A phenylalanine on a helix, with aliphatic residues on one side and a cluster of arginines on the other, is the landmark of this site. The target is a Fis family transcriptional regulator from Microbacteriaceae, possibly a single domain of it, and the binder is a 118-residue nanobody. Nobody measured binding here: all structures and effects came from a structure prediction model.

Target: MRWDNLFDDLEGQWETARLAEERDQRAEEERVRVARTVVRDRLRALTASDQGRPLRLSLSDGTWVDIRAKVLGRDCLSGDLVVPGEASASREERACILPLASVHALAMDRDQIRTSLQPLSELPPERGIVDRIGLPFVLRDLCRRRARVELRLAGSVVGGTLDRVARDHVDVAVHEAGTPRRESAVLGYRLVPLVGIVLVRV

Starting nanobody: QVQLQESGGGLVQAGGSLRLSCAASAATSNILIWGWYRQAPGKERAAAAAADFDGNTFAADSVKGRFTISRDNAKNTVYLQMNSLKPEDTAVYYCAAVGRNALYKQYWGQGTQVTVSS

Predicted starting complex, target first:
Amino acid sequence: MRWDNLFDDLEGQWETARLAEERDQRAEEERVRVARTVVRDRLRALTASDQGRPLRLSLSDGTWVDIRAKVLGRDCLSGDLVVPGEASASREERACILPLASVHALAMDRDQIRTSLQPLSELPPERGIVDRIGLPFVLRDLCRRRARVELRLAGSVVGGTLDRVARDHVDVAVHEAGTPRRESAVLGYRLVPLVGIVLVRV
Amino acid sequence: QVQLQESGGGLVQAGGSLRLSCAASAATSNILIWGWYRQAPGKERAAAAAADFDGNTFAADSVKGRFTISRDNAKNTVYLQMNSLKPEDTAVYYCAAVGRNALYKQYWGQGTQVTVSS
């Protein structure tokens, strides 16, 4: 009888069982990690790892948009809105700010799912300063420089200059694109609550 | 394009104070957030303090109460006043700015060394 072969077989079986147990423990640890993941973590992973691939998002007004994300702030995402039939639109003409609260769904393929689930420890560290950019900060910037914006709301679009940015709303002087905000060019005024803003086009 | 230049780094004894300066090139009306990051040996770069155009400020818990950020828009300069310095504050300090151009892109300076001796 060949006892040395028997012991070699037993040693191999023990090592296989040990490796299987370690695999099972890693799988359980991964399930716990994923269970604690929030949506912002998944967007952060996609924005950091995805090289220009648009995010396909369902918004609170029932529409879908494609956004090439550039900067993820505290509660909003800045990037380029991708419109049908425009492969290389000017970044300034398609710039948008998306409040994360207006996102109802993110459509992903299998590669994006995998990317979005990467552990945060494997991503570049959050940069702190940019991560504190919120919607009110962006609106105050647009107001201070007198930029004309389009605010997409549920069921309507308000285009004009921000006259004031308050704690929970903005005042818009409505005027046409290409016309400066002059008193004679103002078509009306709107008070717009921040929570009602689906998308900001700049 | 924003270019940032730090100055004011150096060697200081624990408990001492140091003031860092960061001057920006042209187009300061396009700088919305000014801040300081630091990178200690063997560590990742982390935000230390920042201020926005409205005067709101941020400071990391490790430096809160000891570091004060301020800015002089006429000189296109931001300052970091560092008081009650500890050896743990030893790092390369980087000036950073967030500009409205390129949809809030962040720009970096070259860094200045701060060394706090025991």

Numbering is sequential along each chain, not an antibody scheme. Initially, CDR1 and CDR2 surrounded that landmark, the target's Phe137, while CDR3 stretched from the helix to the neighboring strands. Each trial mutated the current lead, at first the starting nanobody, and was compared with it.

Trial 1 was Asp54Asn in CDR2, where the aspartate formed salt bridges with the target's Arg140 and Arg144. Predicted binding was about unchanged. The asparagine hydrogen-bonded to Arg144, suggesting that a neutral polar group could stand in for the charge.

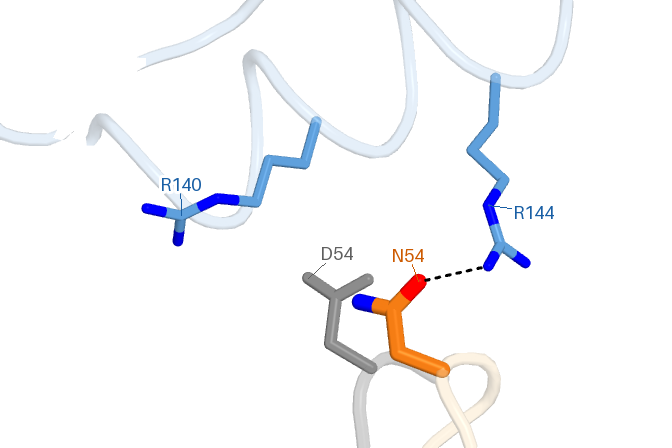
Asp54Asn beside Arg140 and Arg144, with the old side chain gray, the new one orange and target residues blue. In every panel, a dashed line is a polar contact in that particular model; the text follows the consensus of the predictions, so the two can differ.

Trial 2, Tyr104Gly, removed a CDR3 side chain that lay against the target's Val138 and hydrogen-bonded to Asp141. This was predicted to diminish binding sharply. The model could no longer place the nanobody reliably, probably because the ring had anchored the loop.

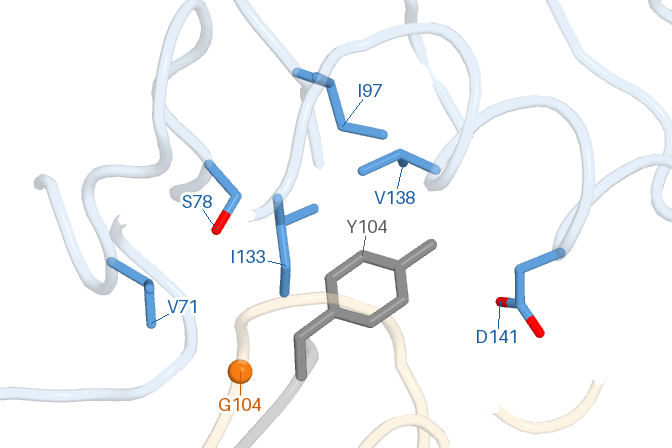
Tyr104Gly with the target's Ile97, Ile133, Val138 and Asp141.

Next door, Leu103 rested on the target's Ser78, Gly79 and Ala95, and trial 3 tested Leu103Asn. The prediction hardly moved. Asparagine reached Lys70 and hydrogen-bonded to the Gly79 backbone, apparently a fair exchange for leucine's nonpolar contacts.

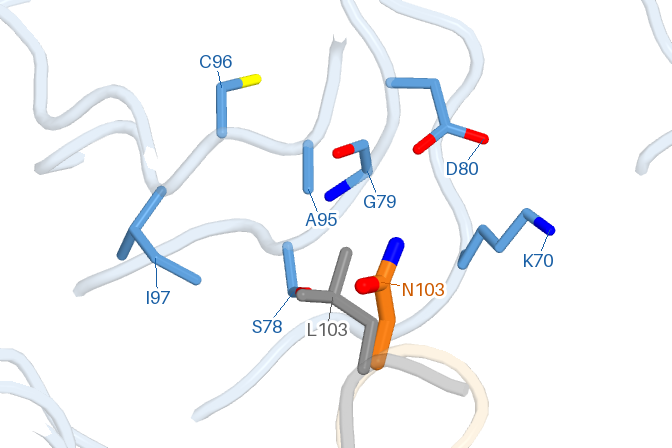
Leu103Asn near the target's Lys70, Ser78, Gly79 and Ala95.

Trial 4, Phe53Tyr, added a hydroxyl to a CDR2 ring that contacted the target's Phe137, Arg140, Asp141 and Arg144. Modelled binding stayed much the same. Tyrosine kept only the Arg144 contact, and the binder's Asp54 lost its bridge to Arg140, so the contacts do not explain the tolerance.

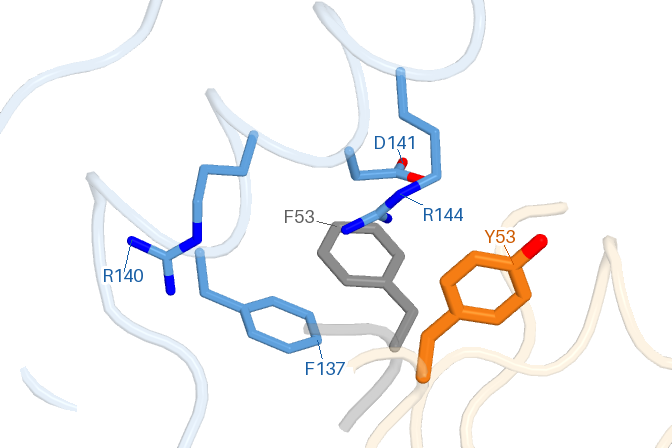
Phe53Tyr with the target's Phe137, Arg140, Asp141 and Arg144.

In trial 5, Phe53Asp swapped the same ring for a small acid, which was predicted to diminish binding. Aspartate bridged to the target's Arg144, but Asp54 again lost Arg140, and the binder's Arg100 now sat near the like-charged Arg144. Since tyrosine had been tolerated, this position seemed to prefer an aromatic ring to an extra ion pair.

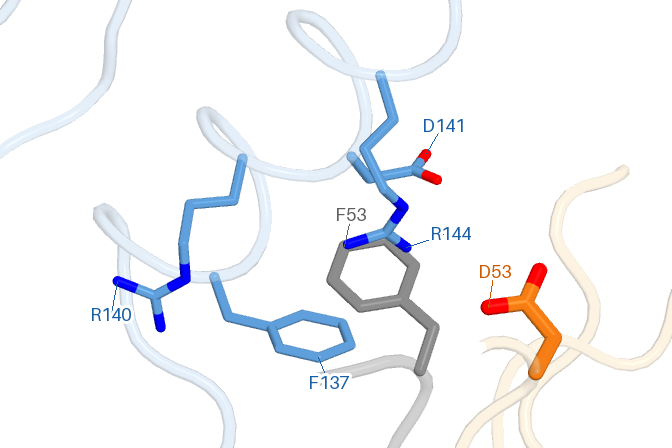
Phe53Asp among the target's Phe137, Arg140, Asp141 and Arg144.

Trial 6 returned to the tyrosine contacting the target's Val138 and Asp141, with Tyr104Arg. The model predicted greatly diminished binding and gave no dependable arrangement of the complex. Arginine could in principle pair with Asp141, but its charge likely suited the hydrophobic surroundings poorly.

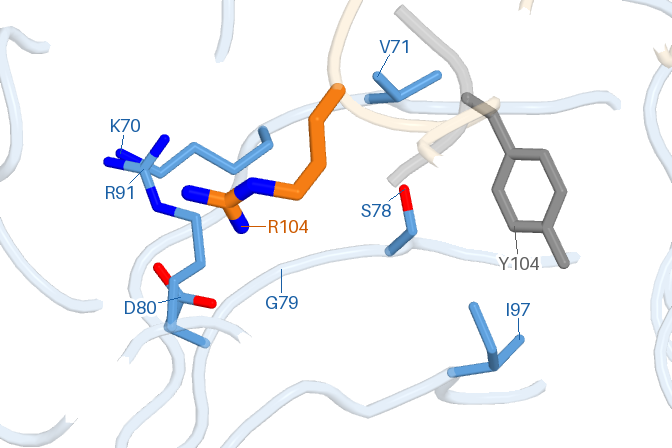
Tyr104Arg laid onto the earlier design's pose, near the target's Lys70, Val71, Ser78 and Ile97.

Tyr104Lys, in trial 7, put a flexible amine in place of that tyrosine. It too was predicted to diminish binding severely, with no trustworthy docking. Taken with glycine and arginine, this suggested that length alone could not replace a broad, uncharged ring.

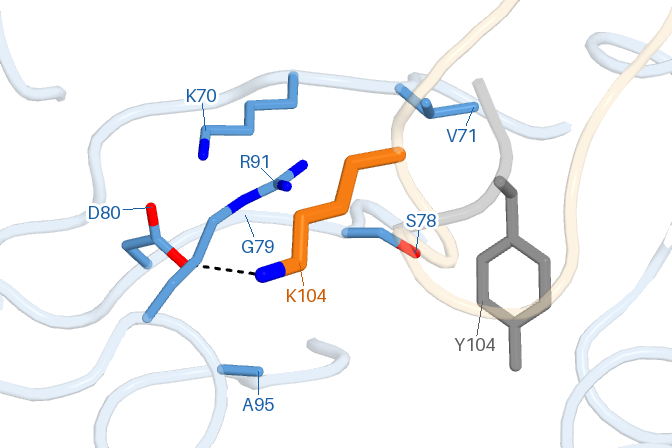
Tyr104Lys with the target's Lys70, Val71, Ser78 and Asp80.

Trial 8 was Gly35Tyr, at a CDR1 position with no consistent target contact. The mutation was predicted to diminish binding. The new ring only grazed the target's Arg132 and Ile133, and may have crowded neighboring side chains while adding little.

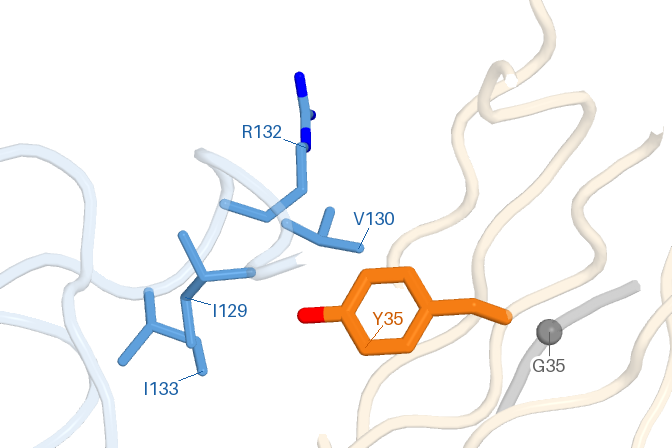
Gly35Tyr near the target's Ile129, Val130, Arg132 and Ile133.

In trial 9, Val98Lys replaced a CDR3 valine that lightly brushed the target's Ile129, Val130 and Ile133. Binding was predicted to diminish steeply, and the nanobody's placement became uncertain. Burying a long, charged side chain against this aliphatic patch was probably costly, however modest the valine's contacts had looked.

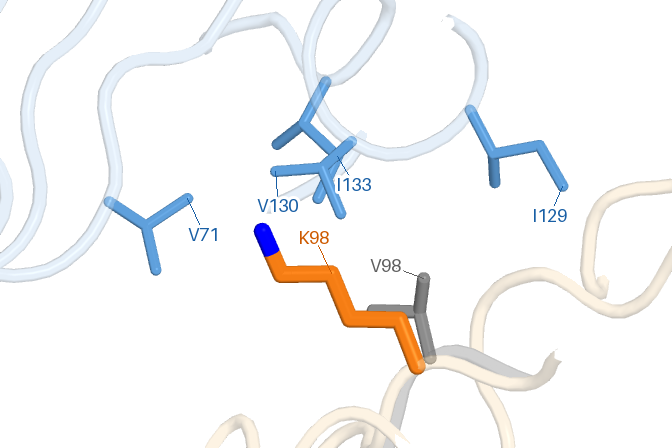
Val98Lys laid onto the earlier design's pose, by the target's Ile129, Val130 and Ile133.

Trial 10, Arg100Asp, reversed a CDR3 charge that paired with the target's Asp141 while lying against the like-charged Arg145. Computed binding was essentially unaffected. Aspartate bridged to Arg145 but sat near Asp141, and the binder's Asp54 lost its bridge to Arg144. Either charge apparently met both attraction and repulsion here.

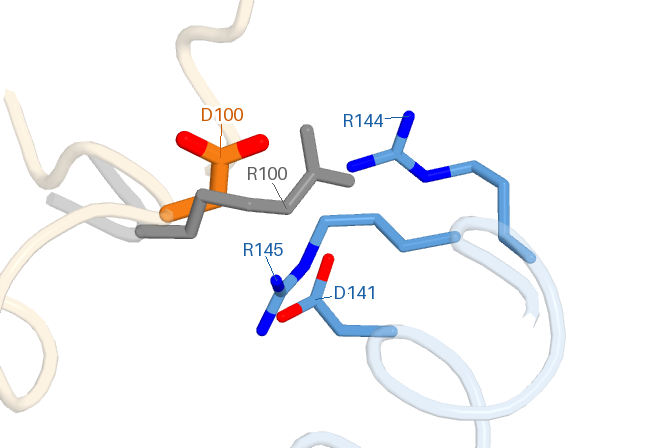
Arg100Asp with the target's Asp141, Arg144 and Arg145.

Trial 11, still on the starting sequence, was Leu103Pro, replacing the leucine on the target's Ser78, Gly79 and Ala95. It was predicted to boost binding and became the current lead. Proline only skimmed Lys70, Val71 and Ser78, but the binder's Asp52 gained a salt bridge to Arg132, and Phe53 gained a hydrogen bond to Arg144 involving backbone. Unlike leucine or asparagine, proline restricts the main chain, so it may have stiffened CDR3 and helped seat the whole nanobody.

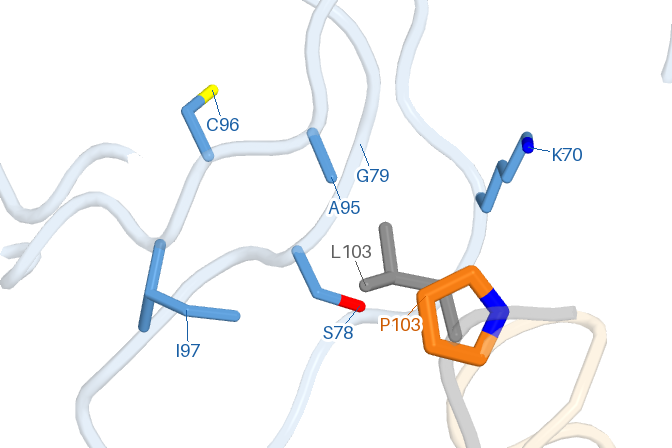
Leu103Pro near the target's Lys70, Ser78, Gly79 and Ala95.

With Pro103 in place, trial 12 tested Leu32Ser in CDR1, where leucine pressed against the target's Phe137 and Asp141. Predicted binding was heavily diminished. No reliable complex emerged, plausibly because a small polar serine could not cover the phenylalanine.

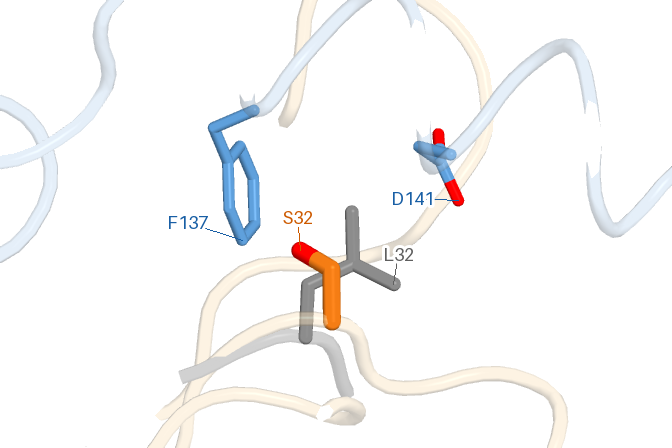
Leu32Ser beside the target's Phe137 and Asp141.

Trial 13, Asp52Asn, neutralized the CDR2 residue that bridged to the target's Arg132 and touched Phe137. The model saw little difference in binding. Asparagine kept the Phe137 contact but not the bridge, and Asp54 lost its bridges too, while the binder's Tyr37 reached Gly128 and Arg100 gained a hydrogen bond to Arg145. Those salt bridges therefore looked replaceable.

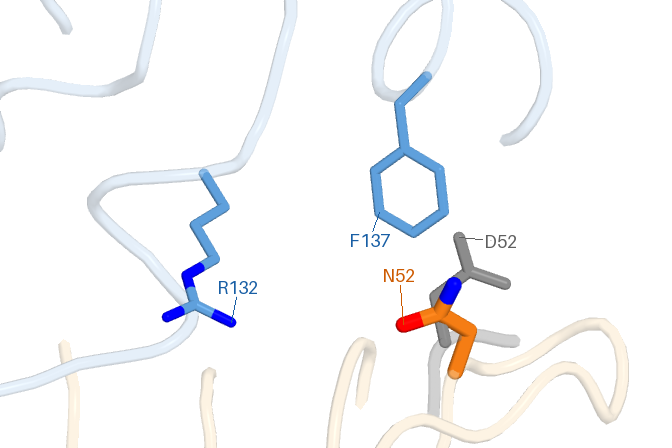
Asp52Asn with the target's Arg132 and Phe137.

Asp54Glu, trial 14, lengthened the acid that paired with the target's Arg140 and Arg144. A boost in binding was predicted, and the current lead now carried Leu103Pro/Asp54Glu. Glutamate gave up Arg144 but lay along Arg140 while keeping that salt bridge. Because removing the charge had earlier made little difference, the gain may have come from the extra reach and packing.

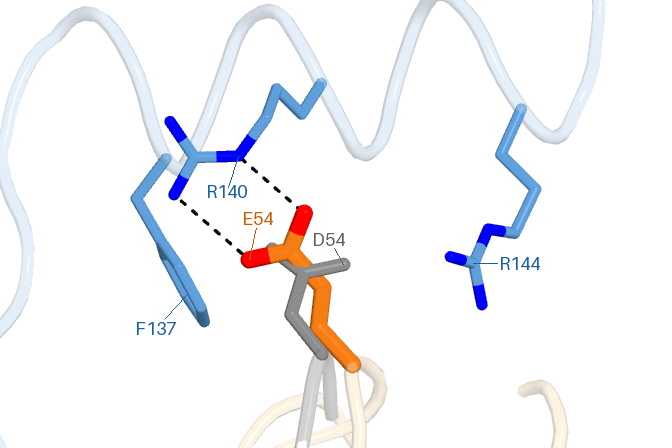
Asp54Glu near the target's Phe137, Arg140 and Arg144.

Trial 15 was Phe58Trp, enlarging a CDR2 ring in glancing contact with the target's Arg132. Binding was predicted to hold roughly level, so phenylalanine stayed. Tryptophan made the same faint contact, and its extra surface apparently went unused.

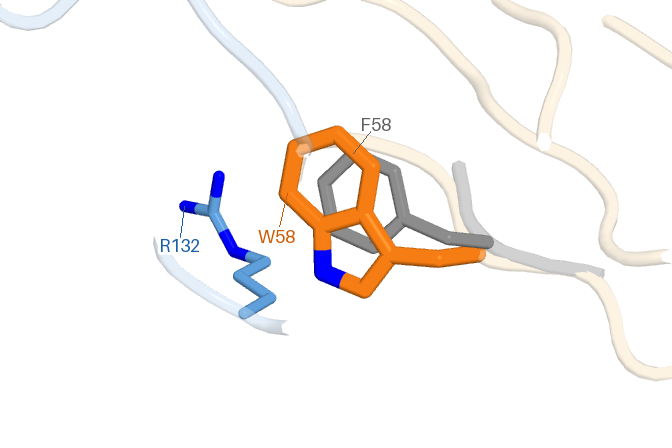
Phe58Trp beside the target's Arg132.

In trial 16, Lys105Arg changed a CDR3 residue that just reached the target's Val71. This was predicted to boost binding, and it joined the current lead. Arginine made no closer contact, but the binder's Pro103 settled onto Gly79 and Asp80, and Leu32 onto Ile133. The benefit may have been indirect, through the loop's position, since the arginine's own contacts do not account for it.

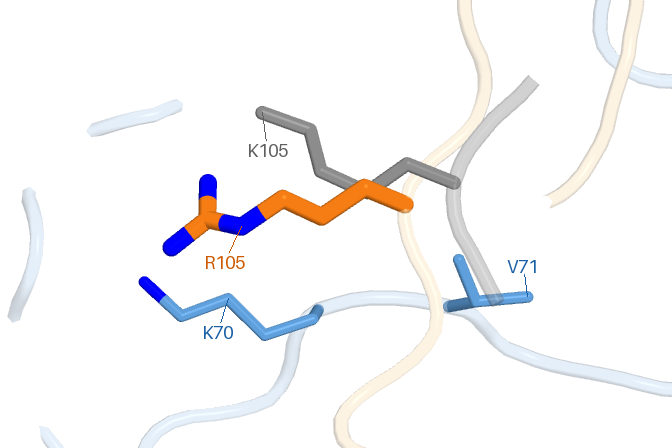
Lys105Arg with the target's Lys70 and Val71.

The best design overall was Asp54Glu/Leu103Pro/Lys105Arg, predicted to bind far better than the starting nanobody, with a confidently modelled interface.

Final nanobody: QVQLQESGGGLVQAGGSLRLSCAASAATSNILIWGWYRQAPGKERAAAAAADFEGNTFAADSVKGRFTISRDNAKNTVYLQMNSLKPEDTAVYYCAAVGRNAPYRQYWGQGTQVTVSS

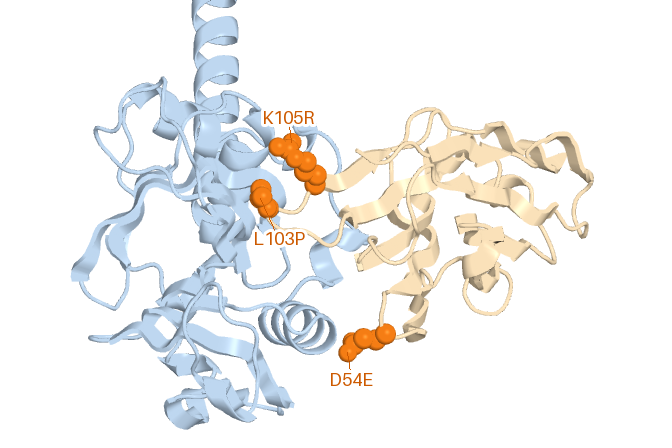
The final complex, with the target pale blue, the binder pale orange and side chains that differ from the start as orange spheres.

For this target, the predictions favored a hydrophobic center. The binder's Leu32 and Ile33 covered the target's Ile133 and Phe137, while Tyr37, Ala50 and Val98 met Ile129, although Ile33, Tyr37 and Ala50 were never varied. Tyr104 ended up among the target's Val71, Ser78, Ile97, Ile133 and Val138, and none of its tested replacements was tolerated. Around that center, the model preferred an aromatic ring at binder position 53, a glutamate at 54 long enough to lie along Arg140, a rigid proline at 103 and arginine at 105. Positions 52, 58 and 100 accepted the alternatives tried.

The predictions argued against shrinking Leu32 or Tyr104, putting positive charge at 98 or 104, adding bulk at 35, and trading the ring at 53 for an acid. Despite the target's many arginines, they favored preserving nonpolar packing over adding salt bridges.